# Tuning a nanobody against a glyoxalase

The target is a glyoxalase from Pseudomonadota.

Target sequence: MEQNIRHAANWFEIPVQDLPRAQRFYETLLGHPLRLEQLGAYSLAVFPSDAAGAGGCLLHGGETPAPSTQGTLVYLNAMPSLDTVVARVEAAGGKVSMPRVDLPGDLGCFAHVLDTEGNRIGLHALA

Starting nanobody, numbered sequentially along the chain: EVQLVESGGGLVQAGGSLRLSCVASGITNGLPFAAWYRQPPGNERDWVATILGSRIEYADSVKGRFTVSRDNAKNTLYLQMNSLEPEDTATYYCWDVKNNIWGQGTLVTVSS

The two are predicted to dock like this:
């Protein structure tokens, strides 16, 4: 009867104008490689995720929207430490647009950053 | 663990039709981000079609002849192949883009 809802989202896409530049930013920022794929007119850099988890990519080509600070804000996983990731933002070529905000209880903390493409991106970690 | 199994391949005369199936297991939300590829004998894998959410794209060589569809209740992706030509002879693979998982492939042979 009821669907088993494990995640609120199945996939996210971050539009980019210069995929190599954006890939370098996110790889430097998060400390993980992204997997490059070509799918017809689309070029993707895929974020690592567990098979059961939500995944996403940087997206270029085809009918990809323009990068923007408007619209939906995705919070990328900055575990184990938000501060470690935020400290890399400027060296990676981005800007911190909202520094660390602590959430109540055991909900962790977040920040907002601007990537190299003009997107606003959230970062969240439990510590 | 995600697993993909293709089926429906076989021998068909030029001008004929086949429908391929790709059944997924170990996933919770179907195959919303997938692709069909084919590997002609002795060649590299060639892109056939992309399913990226609601966006569906086809390679020029198959556009108008091949159609992708899905049945989310069965976790199955389909490739309907019409007006088959000898150059469509290949092993056809489905690919889960998120998990980077390929199926084992199903052979399609189109005879003249």
């Amino acid at each position: 009867m009821e669907q088993n809802i494990r995640h609120a989202a199945n996939w996210f896409e971050i539009p980019v104008q210069d995929l190599p530049r954006a890939q370098r930013f996110y790889e430097t920022l998060l400390g993980h490689p992204l997997r490059l794929e070509q799918l017809g007119a689309y070029s993707l850099a895929v974020f690592p995720s567990d098979a059961a988890g939500a995944g996403g990519c940087l997206l270029h080509g085809g009918e990809t929207p323009a990068p923007s600070t408007q619209g939906t804000l995705v919070y990328l996983n900055a575990m184990p430490s938000l501060d470690t990731v935020v400290a890399r933002v400027e060296a990676a070529g981005g800007k911190v647009s909202m520094p660390r905000v602590d959430l109540p209880g055991d909900l962790g903390c977040f920040a907002h950053v601007l990537d190299t493409e003009g997107n606003r991106i959230g970062l969240h970690a439990l510590a | 663990e995600v697993q993909l199994v293709e089926s429906g391949g076989g021998l068909v005369q030029a001008g004929g039709s086949l429908r391929l199936s790709c059944v997924a297991s170990g996933i919770t939300n179907g195959l919303p981000f997938a692709a069909w590829y084919r590997q002609p004998p002795g060649n590299e894998r060639d892109w056939v079609a992309t399913i990226l959410g609601s966006r569906i794209e086809y390679a020029d060589s198959v556009k108008g002849r091949f159609t992708v569809s899905r049945d989310n209740a069965k976790n199955t992706l389909y490739l309907q192949m019409n007006s088959l030509e000898p150059e469509d002879t290949a092993t056809y693979y489905c690919w889960d883009v998120k998990n980077n998982i390929w199926g084992q492939g199903t052979l399609v042979t189109v005879s003249s």

All structures here are computer models of the target and binder together, and every binding outcome is predicted from them rather than measured.

## CDR3 positions 98 and 100, and CDR2 position 52

The binder's Lys98 lies against target Trp11, Ala54 and Gly55. It hydrogen-bonds to target Ser49 and the backbone of Asp50, Ala51 and Gly53, while its own backbone bonds to target Arg35. Is K98M predicted to be the better binder?

Result: No, predicted far worse. The mutant cannot be placed reliably on the target. Methionine has similar reach but lacks lysine's charged amino group, which probably anchors the binder in this target loop.

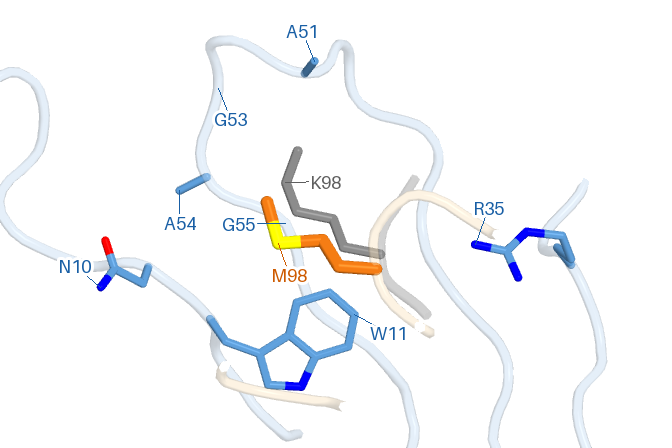
K98M near target Trp11, Ala51 and Gly53, with the old side chain gray, the new one orange and target residues blue. These views use one predicted model apiece and draw its polar contacts as dashes; some don't hold up in repeat predictions, and the text doesn't count them.

The binder's Asn100 rests against target Arg35. Would dropping N100Q from the panel mean missing a better binder?

Result: No, drop it; predicted binding declines. No convincing complex emerges. Glutamine keeps the amide and adds a methylene, so the extra length may be the problem.

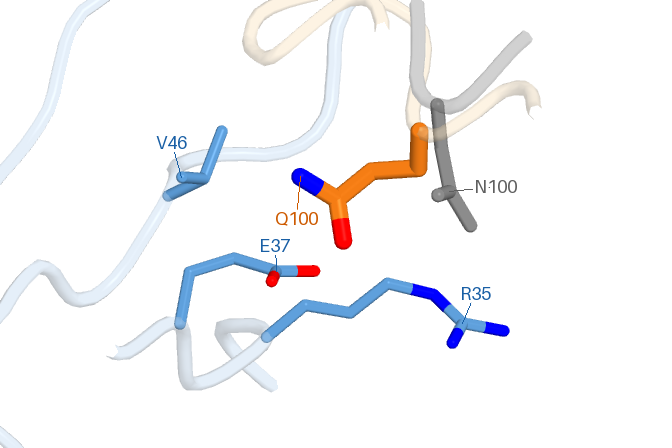
N100Q beside target Arg35, Glu37 and Val46.

In CDR2, the binder's Leu52 touches target Tyr42. What is the predicted effect of L52V on binding?

Result: Neutral, so the parent sequence stays. Valine touches target Trp11 instead, and binder Phe33 picks up target Leu39 and Leu44, but binder Arg55 loses its hydrogen bond to target Tyr42. The gains and losses may cancel.

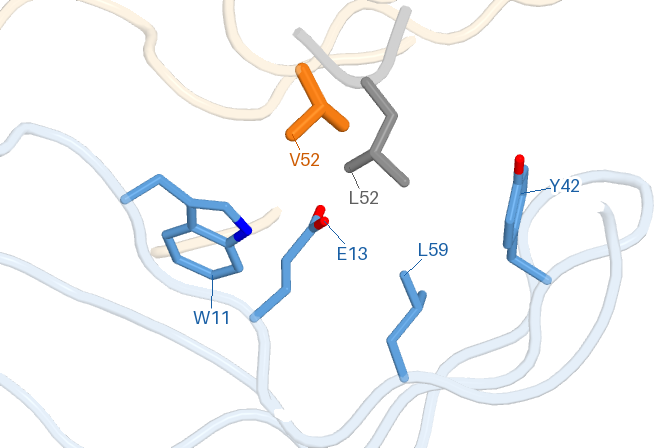
L52V among target Trp11, Glu13, Tyr42 and Leu59.

Back at binder Asn100, beside target Arg35, leucine replaces a polar amide with a branched hydrocarbon. Is N100L expected to bind better?

Result: No, predicted far worse. The model finds no dependable binding orientation. A bulkier, nonpolar group may fit poorly next to the charged arginine.

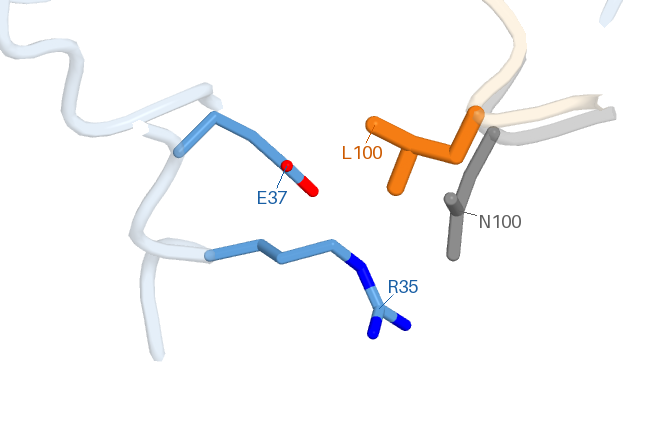
N100L next to target Arg35 and Glu37.

K98H puts a ring where the binder's lysine reaches into the target loop from Ser49 to Gly55. Would skipping this mutant mean missing a better binder?

Result: No, binding is predicted to weaken. The binder's placement becomes uncertain. Histidine can form hydrogen bonds, but it is shorter and usually uncharged, and probably cannot reproduce lysine's network.

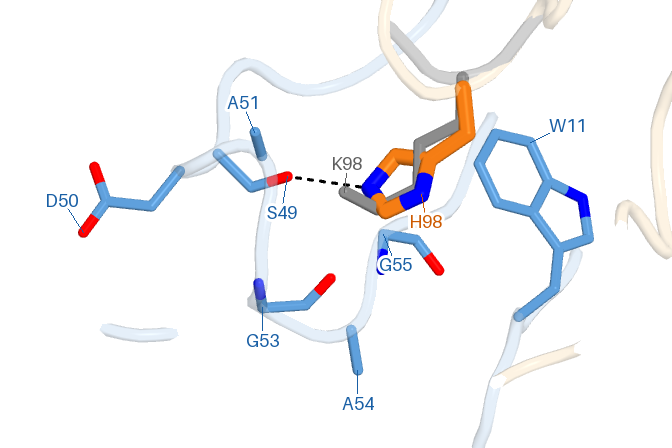
K98H with target Trp11 and loop residues including Ser49, Asp50 and Gly53.

## CDR1 and the neighboring loops

The binder's Phe33 lies against target Asn10 and Trp11. How does F33P affect predicted binding?

Result: Positive, and this mutant becomes the parent sequence. Pro33 keeps the contact with target Trp11 but not Asn10, and binder Thr28 loses touch with target Arg6. The contacts do not explain the gain, though proline's restricted backbone might steady CDR1 in a useful shape.

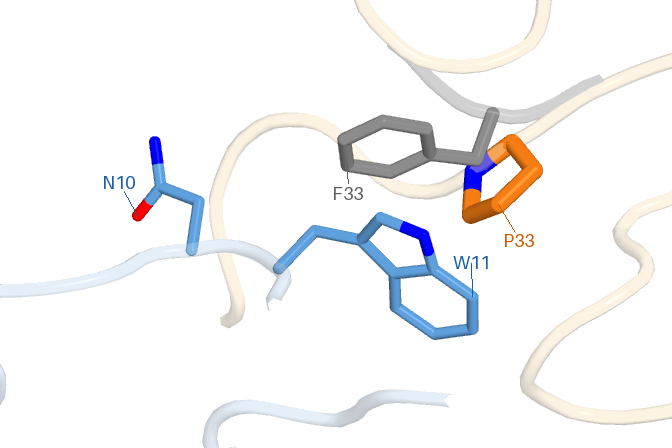
F33P beside target Asn10 and Trp11.

Binder Ala35 grazes target Leu39. Binder Val97 also touches that leucine and makes a backbone hydrogen bond to target Arg35, the partner of binder Asn100. Is A35F/V97N/N100H predicted to improve on the parent sequence?

Result: No, predicted far worse. The binder adopts a different pose, with Phe35 and Asn97 against target Ala127 and His100 making no lasting contact. The original fit appears disrupted, but no single substitution can be blamed.

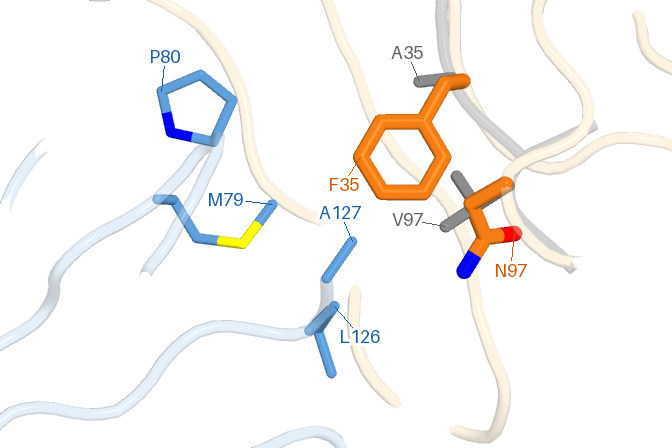
V97N and A35F near target Met79, Pro80, Leu126 and Ala127, with the parent binder overlaid on the mutant's pose.

Binder Leu52 now touches target Tyr42, Leu44 and Leu59. Binder Val97 and Lys98 both bond to target Arg35 through their backbones, and the lysine also holds the target's Ser49 loop. Would leaving out L52M/V97N/K98P cost us a better binder?

Result: No, predicted binding falls sharply. There is no trustworthy pose to inspect. Proline lacks both lysine's amino group and a backbone NH, making it a plausible culprit, although its effect is not isolated.

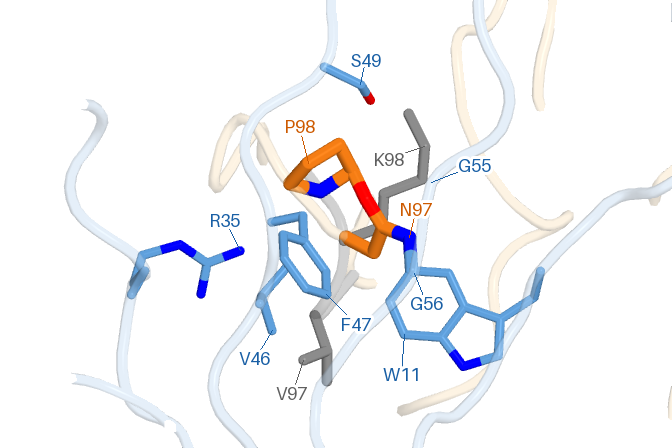
K98P and V97N near target Trp11, Arg35, Val46 and Ser49.

The binder's Asn99 sits against target Ala51. What does N99Q do to predicted binding?

Result: The effect is neutral, and Asn99 stays. Glutamine keeps the contact and adds a hydrogen bond to the backbone of target Ser49, while binder Lys98 gains packing against target Ala51. The new bond may only repay the cost of displacing water and ordering a longer side chain.

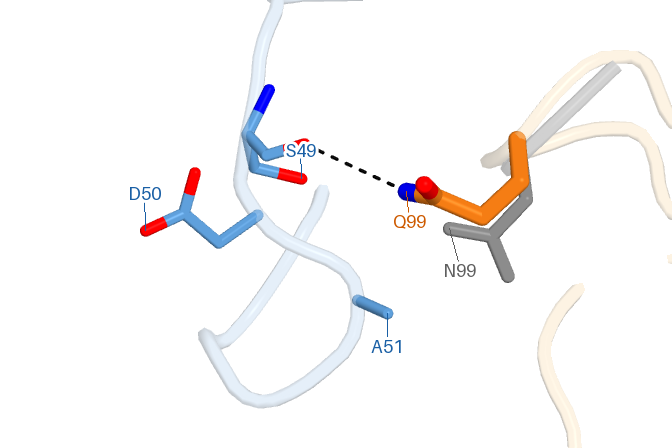
N99Q alongside target Ser49, Asp50 and Ala51.

Binder Glu57 touches target Ala41 and Tyr42 and bonds to the alanine's backbone. Binder Lys98 occupies the target's Ser49 loop, and binder Asn100 meets target Arg35. Is E57W/K98L/N100Y predicted to be the stronger binder?

Result: No, predicted far worse. The model cannot settle on a complex. Lost hydrogen bonds and the bulk of the new aromatic rings could both contribute.

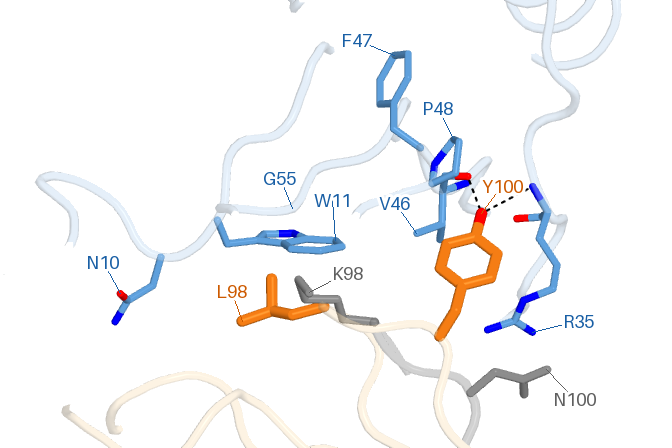
K98L and N100Y near target Trp11, Arg35, Val46 and Gly55.

Binder Leu31 and Pro32 have no consistent target contact, while binder Trp95 lies against target Glu37 and Leu39. Would dropping L31G/P32H/W95F mean missing a better binder?

Result: Yes, keep it; it is predicted to bind better and becomes the parent sequence. His32 reaches target Trp11, Gly31 still makes no regular contact, and Phe95 retains target Glu37 but not Leu39. Binder Gly30 gains a backbone hydrogen bond to target Asn10, and binder Trp47 now meets target Leu39. A better-seated CDR1 may be responsible, but the credit belongs to the set.

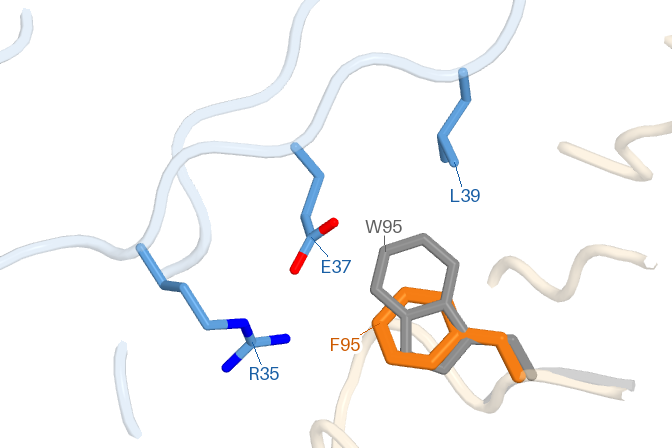
W95F beside target Arg35, Glu37 and Leu39.

## Around target Arg35, Glu13 and Tyr42

N100G removes the binder side chain that leans on target Arg35. What is its predicted effect?

Result: Neutral, and the parent sequence keeps Asn100. Glycine only brushes the arginine, suggesting that asparagine's contact contributes little. Given the earlier glutamine and leucine mutants, this position seems to tolerate losing bulk better than gaining it.

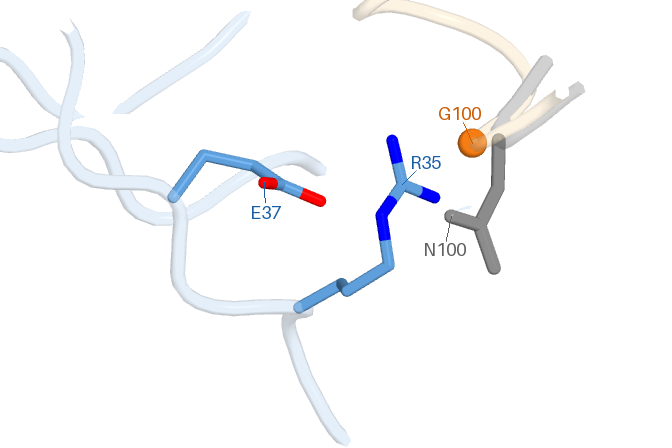
N100G with target Arg35 and Glu37.

Binder Asn29 now only skims the target around Asn10 and Gly53. Binder Arg55 forms a salt bridge with target Glu13 and touches Tyr42, while binder Lys98 bonds into the target's Ser49 loop. Is N29Y/R55E/K98L expected to be the better binder?

Result: No, predicted far worse. Tyr29 finds no stable partner. Glu55 hydrogen-bonds to target Tyr42, but gives up the salt bridge and sits near the like-charged target Glu63. Leu98 touches target Trp11 and Gly55 and makes a backbone bond to Arg35, yet the loop hydrogen bonds are gone. Both charge repulsion and the lost polar contacts probably matter.

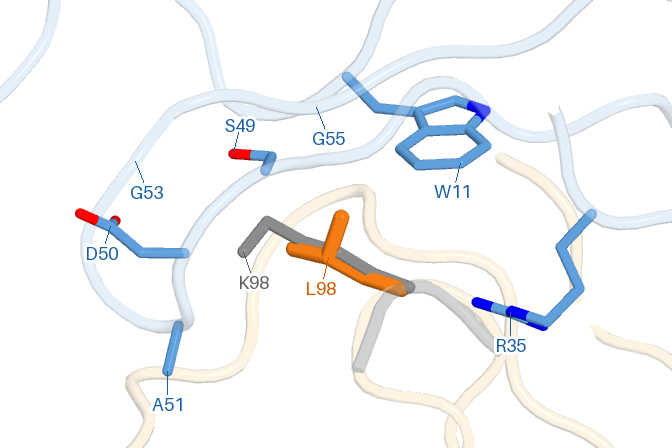
K98L among target Trp11, Arg35, Ser49 and Gly55.

In CDR2, binder Thr50 touches target Leu39, binder Leu52 touches target Tyr42 and Leu59, and binder Glu57 meets target Tyr42 while bonding to the Ala41 backbone. Would passing over T50V/L52K/E57I mean losing a better binder?

Result: No, drop it; predicted binding declines steeply. Val50 keeps target Leu39, and Ile57 keeps target Tyr42 but loses the hydrogen bond. Lys52 forms a salt bridge with target Glu13, while binder Arg55 leaves target Glu13 and Tyr42 for Glu63. Elsewhere, binder Tyr37 bonds to the backbone of target Gln38, and binder Phe95 replaces Trp47 against target Leu39. The new interactions apparently fail to make up for the original CDR2 arrangement.

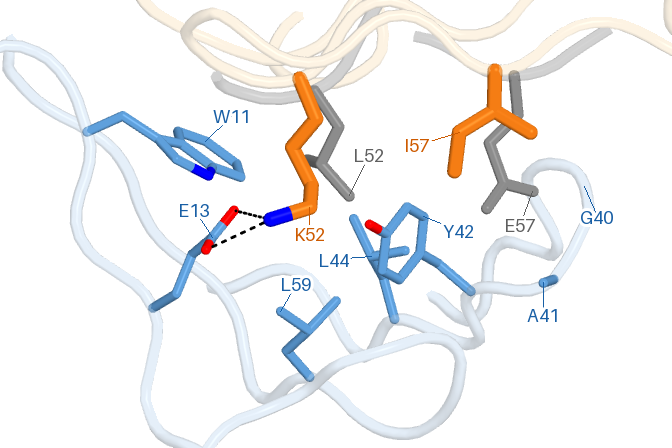
L52K and E57I near target Glu13, Ala41, Tyr42 and Leu59.

L52M places a more flexible hydrophobic side chain where the binder's leucine meets target Tyr42 and Leu59. What is the effect on predicted binding?

Result: Neutral, so Leu52 remains. Methionine keeps both contacts and also reaches target Leu44. Together with the valine mutant, this suggests a patch that accepts several hydrophobic shapes without much preference.

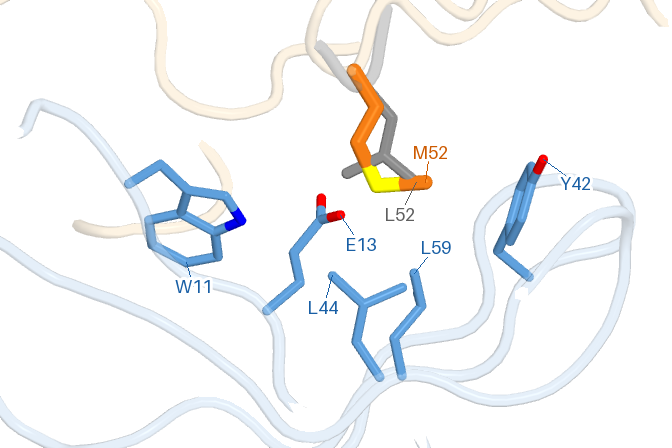
L52M beside target Tyr42, Leu44 and Leu59.

## The edge of CDR1 and the start of CDR2

The binder's Ile27 has no persistent contact with the target. Is I27L predicted to bind better?

Result: No, predicted comparable, and it is not carried forward. Leucine lightly brushes target Arg6, Ala51 and Ala52. Binder Asn29 gains a hydrogen bond to the backbone of target Gly53, and binder Asn99 touches target Ala51. These peripheral contacts seem to add little.

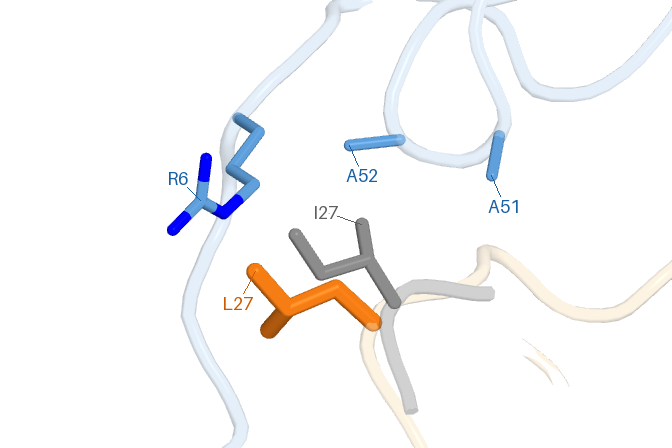
I27L near target Arg6, Ala51 and Ala52.

The binder's Thr50 rests on target Leu39. Would cutting T50D from the panel mean missing a better binder?

Result: Yes, keep it; predicted binding improves, and it becomes the parent sequence. Asp50 still touches target Leu39, while binder Leu52 gains target Leu44 and binder Glu57 gains target Gly40. A carboxylate is no natural partner for leucine, so the benefit may be indirect, through a small change in how CDR2 sits.

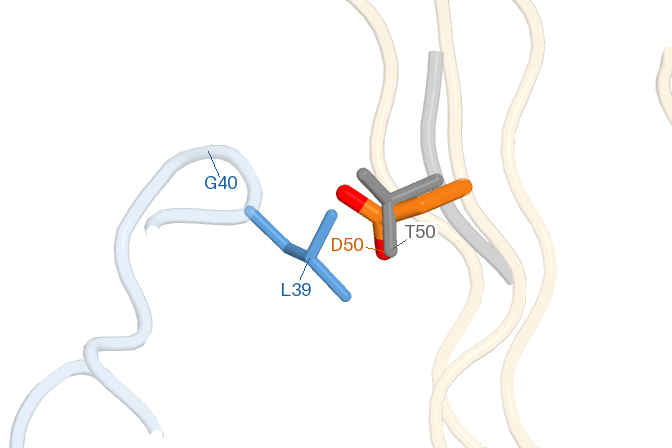
T50D with target Leu39 and Gly40.

## CDR3 at target Glu37 and the Ser49 loop

The ring of binder Phe95 lies against target Glu37. What is the predicted effect of F95D?

Result: Negative, so Phe95 stays. Aspartate brings its negative charge close to that of target Glu37. Repulsion and the loss of the ring probably outweigh the new contacts of binder Val97 with target Glu37 and binder Asn99 with target Ala51.

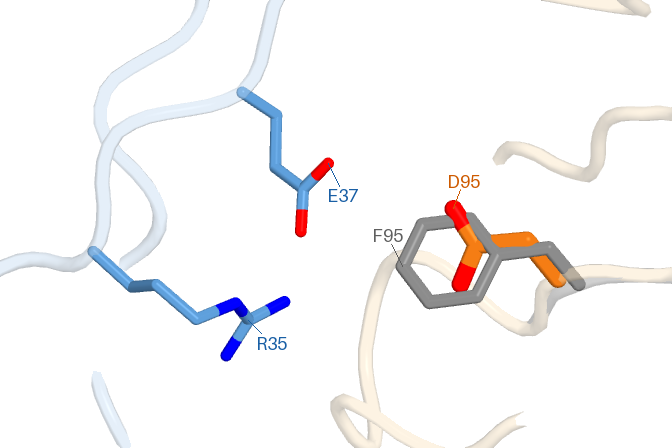
F95D next to target Arg35 and Glu37.

Binder Lys98 still lies along target Trp11 and bonds to target Ser49 and the backbone of Asp50, Ala51 and Gly53. Is the charge-reversed K98E predicted to be the better binder?

Result: No, predicted worse. Glutamate keeps contact with target Trp11 and Gly55, retains the bonds to Arg35 and Ser49, and adds one to the Gly55 backbone. It loses the bonds to target Asp50, Ala51 and Gly53, likely because a carboxylate cannot donate hydrogen bonds to backbone carbonyls.

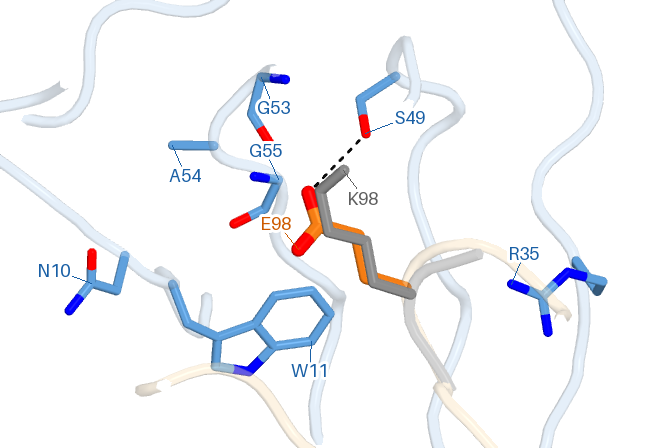
K98E among target Trp11, Arg35, Ser49, Gly53 and Gly55.

## The whole interface

The best design carries L31G/P32H/F33P/T50D/W95F. It is predicted to bind far better than the starting nanobody, and its interface is modeled with confidence.

Final sequence: EVQLVESGGGLVQAGGSLRLSCVASGITNGGHPAAWYRQPPGNERDWVADILGSRIEYADSVKGRFTVSRDNAKNTLYLQMNSLEPEDTATYYCFDVKNNIWGQGTLVTVSS

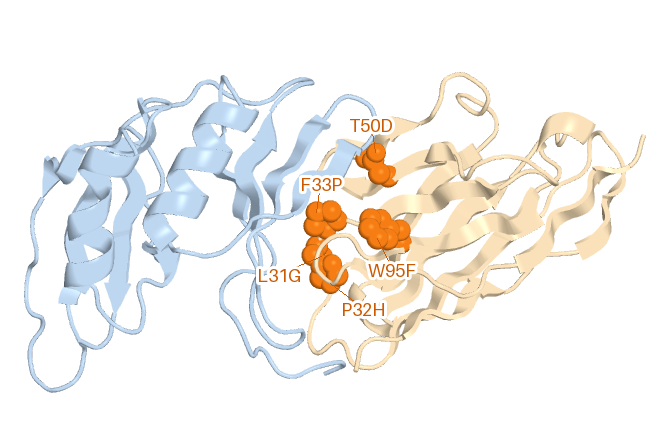
The final complex, with the target pale blue, the binder pale orange and side chains that differ from the start as orange spheres.

The predictions most consistently favor lysine at binder position 98, where a long chain can lie along target Trp11 and deliver a hydrogen-bond donor to the Ser49 loop. Every mutant that replaces it fares worse. Elsewhere in CDR3, the favored designs keep Val97 against target Arg35 and Leu39, an aromatic ring at 95 against target Glu37, and a small residue at 100.

In CDR2, the predictions favor a hydrophobic residue at 52 near target Tyr42, Arg55 paired with target Glu13, and Glu57 bonded to the backbone of target Ala41, though positions 55 and 57 are tested only in combinations. Aspartate is preferred to threonine at 50. In CDR1, they favor Pro33 against target Trp11, along with Gly31 and His32, whose benefit cannot be separated from that of Phe95.

The models argue against added bulk at binder position 100, a negative charge at 95, and combinations that break the pairing of binder Arg55 with target Glu13. Extra contacts alone are a poor guide, since several mutants gain them with no improvement in predicted binding.